# A helical minibinder on the surface of a 2OG-Fe(II) oxygenase

The surface covered by this binder runs from a helix of the target across several loops and neighbouring strands, mixing nonpolar side chains with acidic residues and arginines. It belongs to a 2OG-Fe(II) oxygenase from Kangiellaceae, and the binder is a 66-residue helical miniprotein. All structures and effects on binding described here come from computation rather than experiment.

Target sequence: MQQSSLCFGQSSEIIQLKDAEIELLPHFLPAEEGGNLFENLLEAVDWQSETIRIAGVERLVPRLTAWYGDKGASYTYSGVIHHPIPWSEQLLALKKRIEQVCQTSFNSALFNLYRDGRDSVAWHSDDEPELGAKPIIASLSLGAPRSLQLKHKKHKDLRHKLTLTSGSLLVMRGDTQRCWQHQVPKEPAITEPRINITFRNIVTNHK

Starting binder: SESNLTRAARVELIVLRRRLRRAAAEGRPLPSFEESMLEAAPDSEDDREGIRTAFEAEVRRLRRQQ

Co-folded model of the target and the binder:
Amino acid sequence: MQQSSLCFGQSSEIIQLKDAEIELLPHFLPAEEGGNLFENLLEAVDWQSETIRIAGVERLVPRLTAWYGDKGASYTYSGVIHHPIPWSEQLLALKKRIEQVCQTSFNSALFNLYRDGRDSVAWHSDDEPELGAKPIIASLSLGAPRSLQLKHKKHKDLRHKLTLTSGSLLVMRGDTQRCWQHQVPKEPAITEPRINITFRNIVTNHK
Amino acid sequence: SESNLTRAARVELIVLRRRLRRAAAEGRPLPSFEESMLEAAPDSEDDREGIRTAFEAEVRRLRRQQ
Repeated sequence: MQQSSLCFGQSSEIIQLKDAEIELLPHFLPAEEGGNLFENLLEAVDWQSETIRIAGVERLVPRLTAWYGDKGASYTYSGVIHHPIPWSEQLLALKKRIEQVCQTSFNSALFNLYRDGRDSVAWHSDDEPELGAKPIIASLSLGAPRSLQLKHKKHKDLRHKLTLTSGSLLVMRGDTQRCWQHQVPKEPAITEPRINITFRNIVTNHK
Repeated sequence: SESNLTRAARVELIVLRRRLRRAAAEGRPLPSFEESMLEAAPDSEDDREGIRTAFEAEVRRLRRQQ
């Protein structure tokens, strides 16, 4: 039997966690659209390696990245000004759709490519000062499903795990970045790549 | 050959080829395989050698087109 269009309505889930405001829209993009976007971005994005310094030693970040954004969304690191890549028409259209859902604007997006389950991101928060006190973070996932683990910074027994599937949008608000850390752990059994696009608003500190 | 690479190795090769082509188009020096593989961590030596072969073939191709 054919299903009516009423069955394709957006569903969302509020993740009930202390000191967090988290919403998951598991079907933000239809599967075909998400798959097409994944393949297009894999080919189109100039994926960069990144290094970080730990105890005086430079180490490769276990993933590839790219940074897109508005002209004014620059930041300075170690005396060097870093400028984002300008939005493409496709990315601007995607950004506007996400802004509509989130009821806010975003001026930057960090792209992450997890080539397979060996790539990861360690425990962190999106709590840099240039993001403001209560940042709204919108994270679109494409490709292979990956786990997102969350832990409370003060209450070590408060932990949560989400599976971020292709086409899903995760929206974090309120005190989430102040009170929680998150990671994408290694998952050696996963052989397929994942792209994550994390939309953020870089707030100038002149205001 | 490329046909024997794992999916992750094929993704890696796509990324490396694009970097090579962009560097060539912008007149920048082409990186060596060793420099490029500091950024990648293939599973097996077979995958690593498969990527090396394809990478170096692409470098030779780009140099001939100059």

Target residues are always labelled as such, and all others are the binder's. Each mutant is made from the best design so far, called the parent, and compared with it.

## The first helix and target Glu43

Ile14, in the first helix, rests against target Glu43. With I14R, predicted affinity decreases. Arginine might seem a natural partner for glutamate, but the mutant has no reliable modelled pose, so contacts cannot explain the loss.

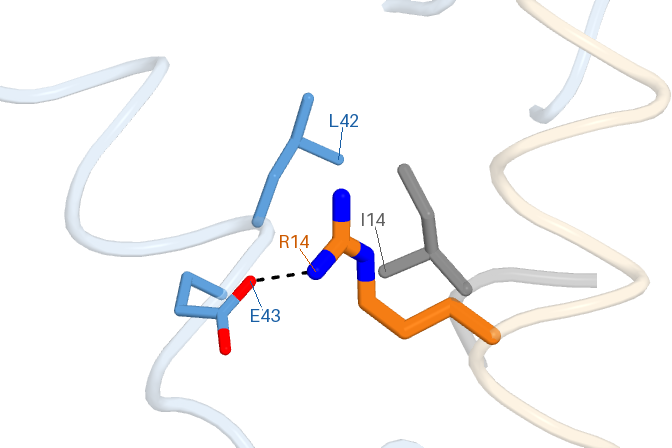
I14R beside target Leu42 and Glu43, with the old side chain gray, the new one orange and target residues blue. The close-ups each come from a single predicted structure, whose polar contacts are dashed; some don't hold up in repeat predictions, and the text doesn't count them.

The next mutant combines R7F, R18L and P42V. Arg7 forms a salt bridge with target Glu192, Arg18 forms another with target Glu43, and the loop residue Pro42 has no lasting partner. The combination is predicted to weaken binding, and its placement is uncertain. Removing two charge pairs is a plausible cause.

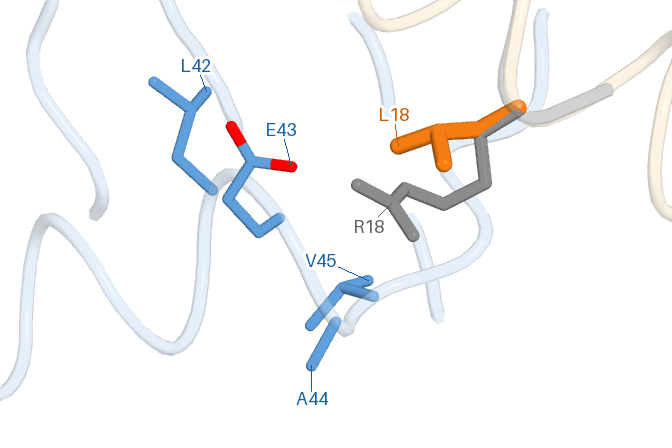
R18L near target Glu43 and Ala44, overlaid on the parent's pose.

## Contacts around target Arg115 and Ser49

A8G, E12D, R19M and A40R come together. Both alanines only graze the target, Glu12 pairs with target Arg115, and Arg19 hydrogen-bonds to target Ser49 and the backbone of target Trp47. Predicted affinity decreases, and no clear binding mode emerges. Methionine cannot replace those hydrogen bonds, and glycine may loosen the helix.

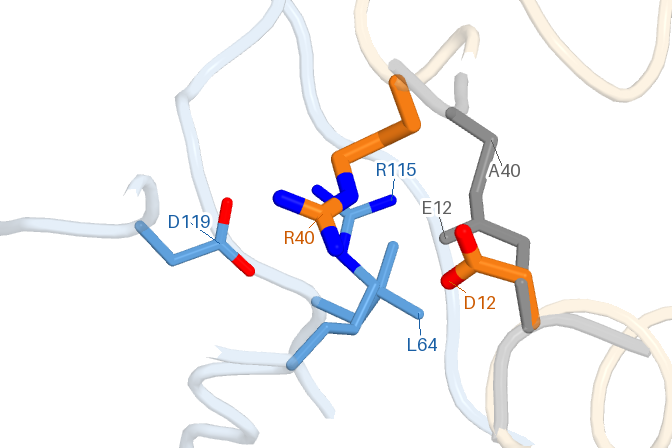
A40R and E12D on the parent's pose, with target Leu64, Arg115 and Asp119.

In A8D, R19Q and E39Q, changes at Ala8 and Arg19 are joined by one at Glu39, a second-helix residue that hydrogen-bonds to target Ser49 and lies against target Leu60. Binding is predicted to weaken. The complex cannot be modelled with confidence, though an aspartate close to target Asp116 could be repelled.

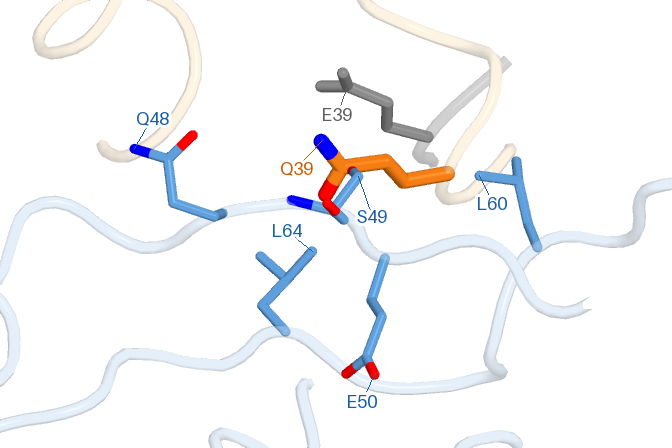
E39Q near target Ser49 and Leu60, superimposed on the parent's pose.

E12D, I14F and P42D shorten the partner of target Arg115, enlarge the side chain against target Glu43 and put an acid at a loop position without steady contacts. The result is lower predicted affinity and an unsettled pose. Aspartate may lack the reach, or phenylalanine the room.

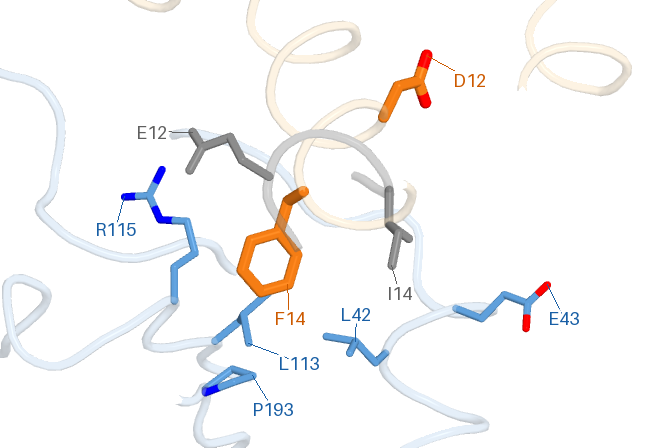
I14F and E12D with target Leu42, Glu43 and Arg115.

## Across both helices

R18Y, E35D, L38E and E39A alter Arg18, which holds target Glu43 by both side chain and backbone, and three second-helix residues. Of these, Glu35 has no regular contact, Leu38 brushes target Leu60, and Glu39 meets target Ser49. Predicted affinity decreases. No dependable pose is found, perhaps because polar anchors go from both helices at once.

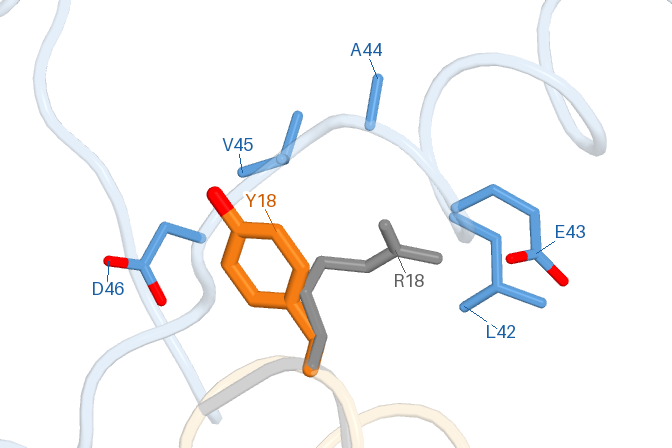
R18Y beside target residues Leu42 to Asp46, placed on the parent's pose.

A related mutant joins R18Y, L38E and E39A to V11T. Val11 nestles among target Leu42, Arg115 and Pro193. This set is also predicted to weaken binding and leaves the orientation in doubt. A hydroxyl may be unwelcome at position 11, but the three shared changes could account for both results.

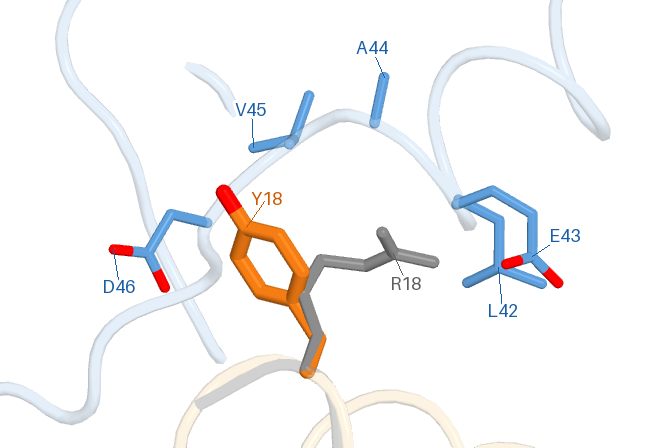
R18Y from the mutant containing V11T, overlaid on the parent's pose near target Glu43 and Asp46.

## The region of target Arg115 and Arg118

E12M replaces the glutamate that forms a salt bridge with target Arg115. Predicted affinity increases, and this mutant becomes the parent. Met12 only skims target Leu64 and Arg115, while Ala8 settles against that arginine and Arg19 loses its bond to target Ser49. A flexible nonpolar chain may suit this spot because, unlike an acid, it costs little to withdraw from water beside a leucine.

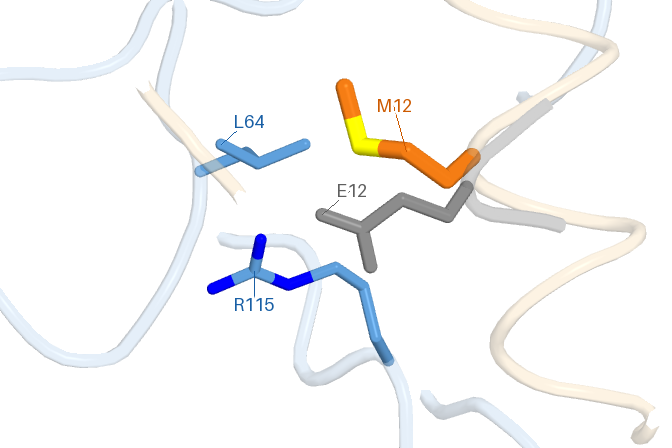
E12M with target Leu64 and Arg115.

Next come E34A, P42E and D43Y. Neither Glu34 nor Pro42 holds a steady contact, whereas Asp43 pairs with target Arg118. The changes are predicted to strengthen binding greatly, and all three are carried forward. Glu42 makes a salt bridge with target Arg115 and a backbone hydrogen bond to target Arg118, and Tyr43 hydrogen-bonds to target Arg115. Elsewhere, Arg19 regains target Ser49 and Leu38 closes on target Leu60. The loop's fuller engagement of the arginines probably explains the gain, although no change is tested alone.

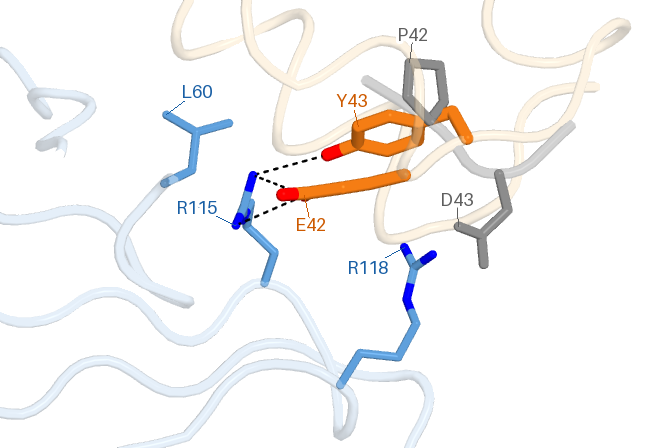
P42E and D43Y with target Leu60, Arg115 and Arg118, the old binder overlaid on the new pose.

## The first helix's face and the binder loop

R7L, A8Y, I14M and V15W run along the first helix. Arg7 pairs with target Glu192, Ala8 lies against target Arg115 and Asp116, Ile14 covers target Leu42 and Glu43, and Val15 meets target Trp47 and Leu64. Predicted affinity decreases sharply, with no trustworthy pose. Large rings in place of small side chains may prop the helix off the surface.

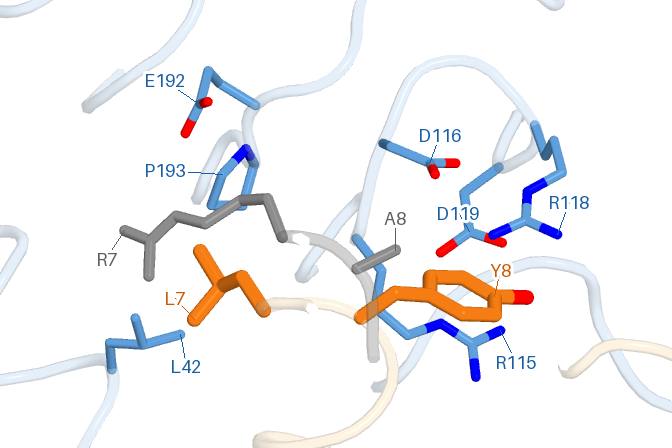
R7L and A8Y among target Arg115, Asp116, Glu192 and Pro193.

R19Q alone alters the residue bonded to target Ser49 and the backbone of target Trp47. It is predicted to weaken binding. Gln19 keeps only the backbone bond, and the side chains of Glu42 and Tyr43 lose their bonds to target Arg115. Since E12M improved despite losing the same serine contact, the disturbance at the loop may matter more.

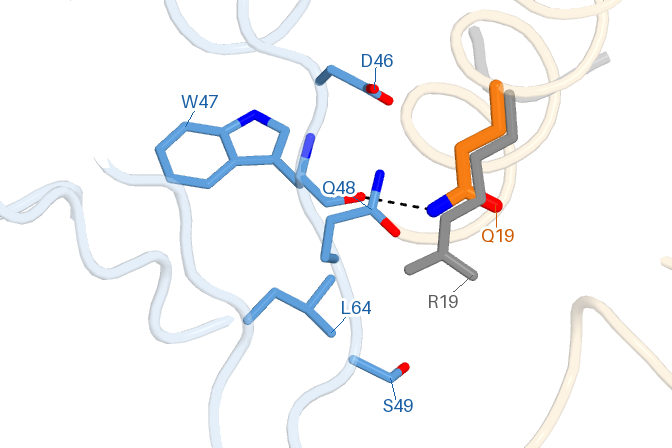
R19Q beside target Trp47 and Ser49.

M12Q and M37A accompany the reversions E42P and Y43D. Met12 lightly touches target Leu64 and Arg115, Met37 has no stable partner, and the loop pair engages target Arg115 and Arg118. A large decrease in predicted affinity follows. Asp43 recovers its salt bridge to target Arg118, but the other new residues hold nothing steadily, and Val11 and Leu38 lose packing. This supports a role for the loop pair, though Gln12 may share the blame.

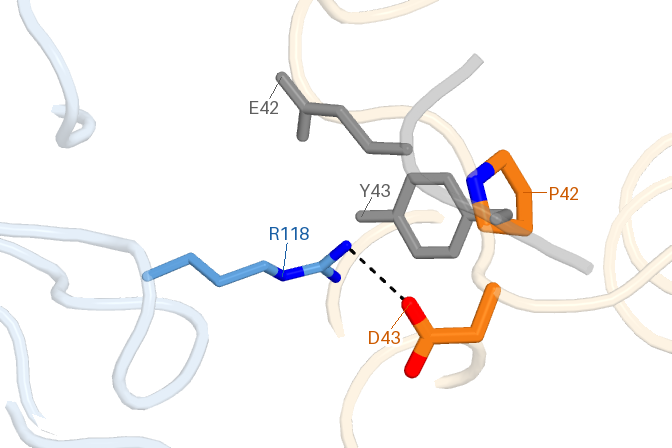
E42P and Y43D near target Arg118, with the old binder superimposed on the new pose.

A8L, V15A, R18M and R19V affect Ala8 beside target Arg115, Val15 against target Trp47 and Leu64, and the arginines that bond to the backbone of target Ala44 and Trp47. Binding is predicted to weaken markedly, and the binder finds no convincing position. The likely costs are reduced packing at position 15 and two side chains unable to donate hydrogen bonds.

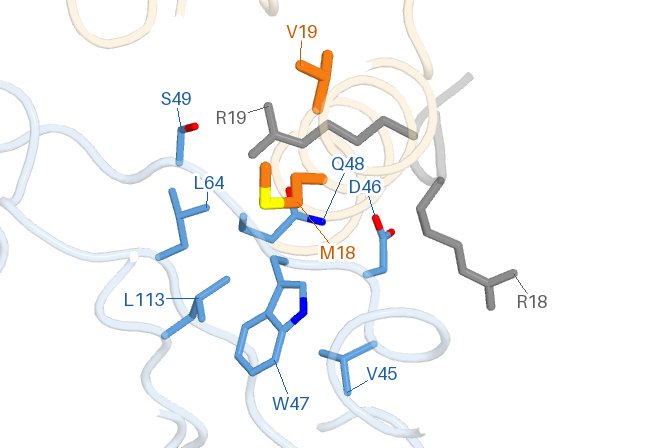
R18M and R19V on the parent's pose, near target Asp46, Trp47 and Ser49.

## The margins and centre of the contact surface

L30P, S36V, A40V and Q65L all replace residues without persistent target contacts. Predicted affinity increases, and the four changes enter the parent. The new side chains also lack such contacts, but Glu39 now rests on target Ser49 and makes a backbone hydrogen bond to target Arg115, and Tyr43 lies against target Arg118. Some contacts go, including that of Arg19 with target Ser49. An adjustment of the binder's own shape may be responsible, but the contacts do not establish this.

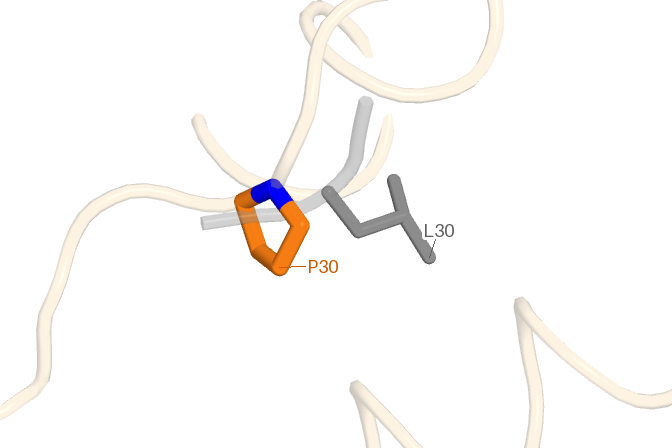
L30P, with no target residue near enough to be drawn.

V11L, I14P and Y43F change Val11, against target Leu42 and Pro193; Ile14, against target Leu42 and Glu43; and Tyr43, against target Arg118. Predicted affinity decreases steeply, leaving the pose unresolved. Proline within a helix is the obvious suspect, although its effect is not isolated.

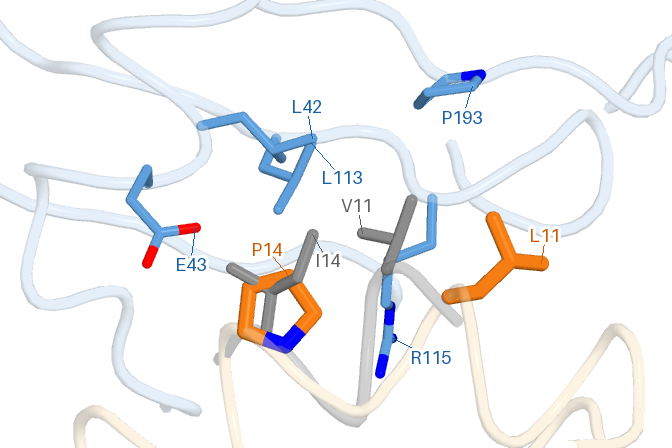
V11L and I14P overlaid on the parent's pose, with target Leu42, Glu43 and Pro193.

V11F, R19Q and Y43D revisit the same valine and tyrosine, along with the arginine bonded to the backbone of target Trp47. Together they are predicted to weaken binding severely. No reliable complex results. Phenylalanine may overfill the valine's space, and aspartate removes the ring that covered target Arg118.

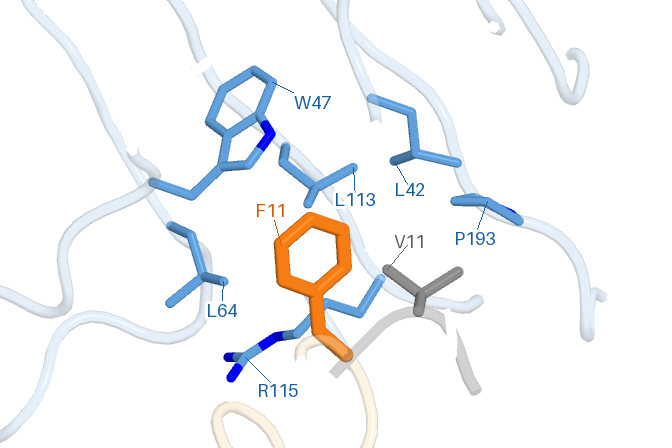
V11F among target Leu42, Trp47, Leu113 and Pro193.

E39Y replaces the glutamate that touches target Ser49 and bonds through its backbone to target Arg115. Predicted affinity decreases. Tyr39 keeps both contacts, adds a hydrogen bond to target Ser49 and reaches target Leu60, so the contacts do not explain the result.

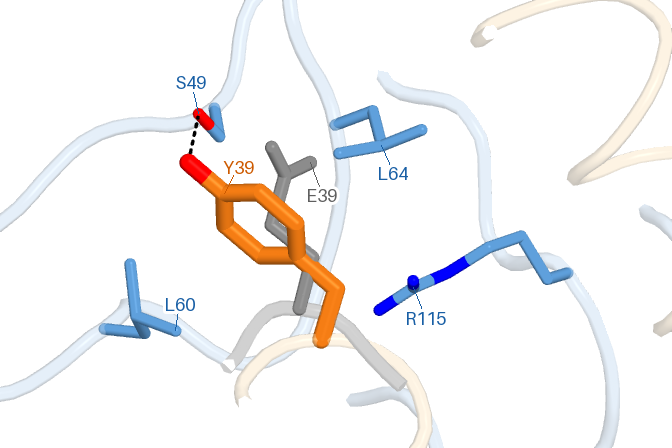
E39Y with target Ser49, Leu60, Leu64 and Arg115.

## The interface as a whole

The best design carries E12M, L30P, E34A, S36V, A40V, P42E, D43Y and Q65L. Its predicted affinity is far above that of the starting binder, and its interface is modelled with confidence.

Final binder: SESNLTRAARVMLIVLRRRLRRAAAEGRPPPSFAEVMLEVAEYSEDDREGIRTAFEAEVRRLRRLQ

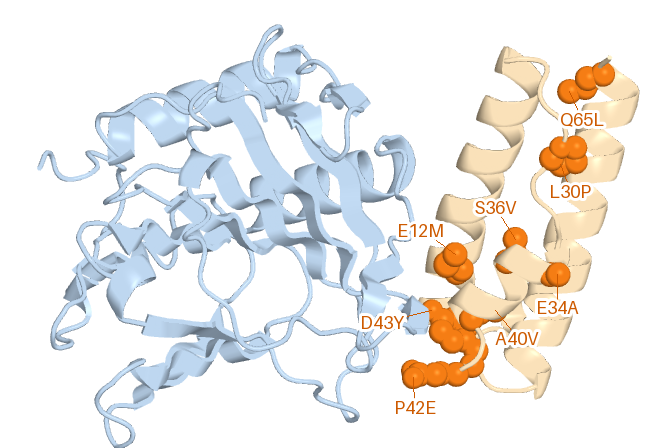
The final complex, with the target pale blue, the binder pale orange and side chains that differ from the start as orange spheres.

The predictions favor a first helix with a compact nonpolar face: Ala8 against target Arg115 and Asp116, Val11 and Ile14 around target Leu42, and Val15 on target Trp47 and Leu64. At position 12 they prefer methionine to glutamate, the only gain traced to a single change. Arginines frame this face, with Arg7 pairing with target Glu39 and Glu192, Arg22 with target Asp46, and Arg18 and Arg19 bonding to the target backbone. Beyond that helix, they favor Glu39 beside target Ser49, and Glu42 with Tyr43 at target Arg118.

They disfavor arginine at 14, glutamine at 19 and tyrosine at 39, each tested alone. Less certainly, because the changes came in groups, they argue against bulky residues at 8, 11 and 15, proline within the first helix, and removal of the arginines at 7 and 18.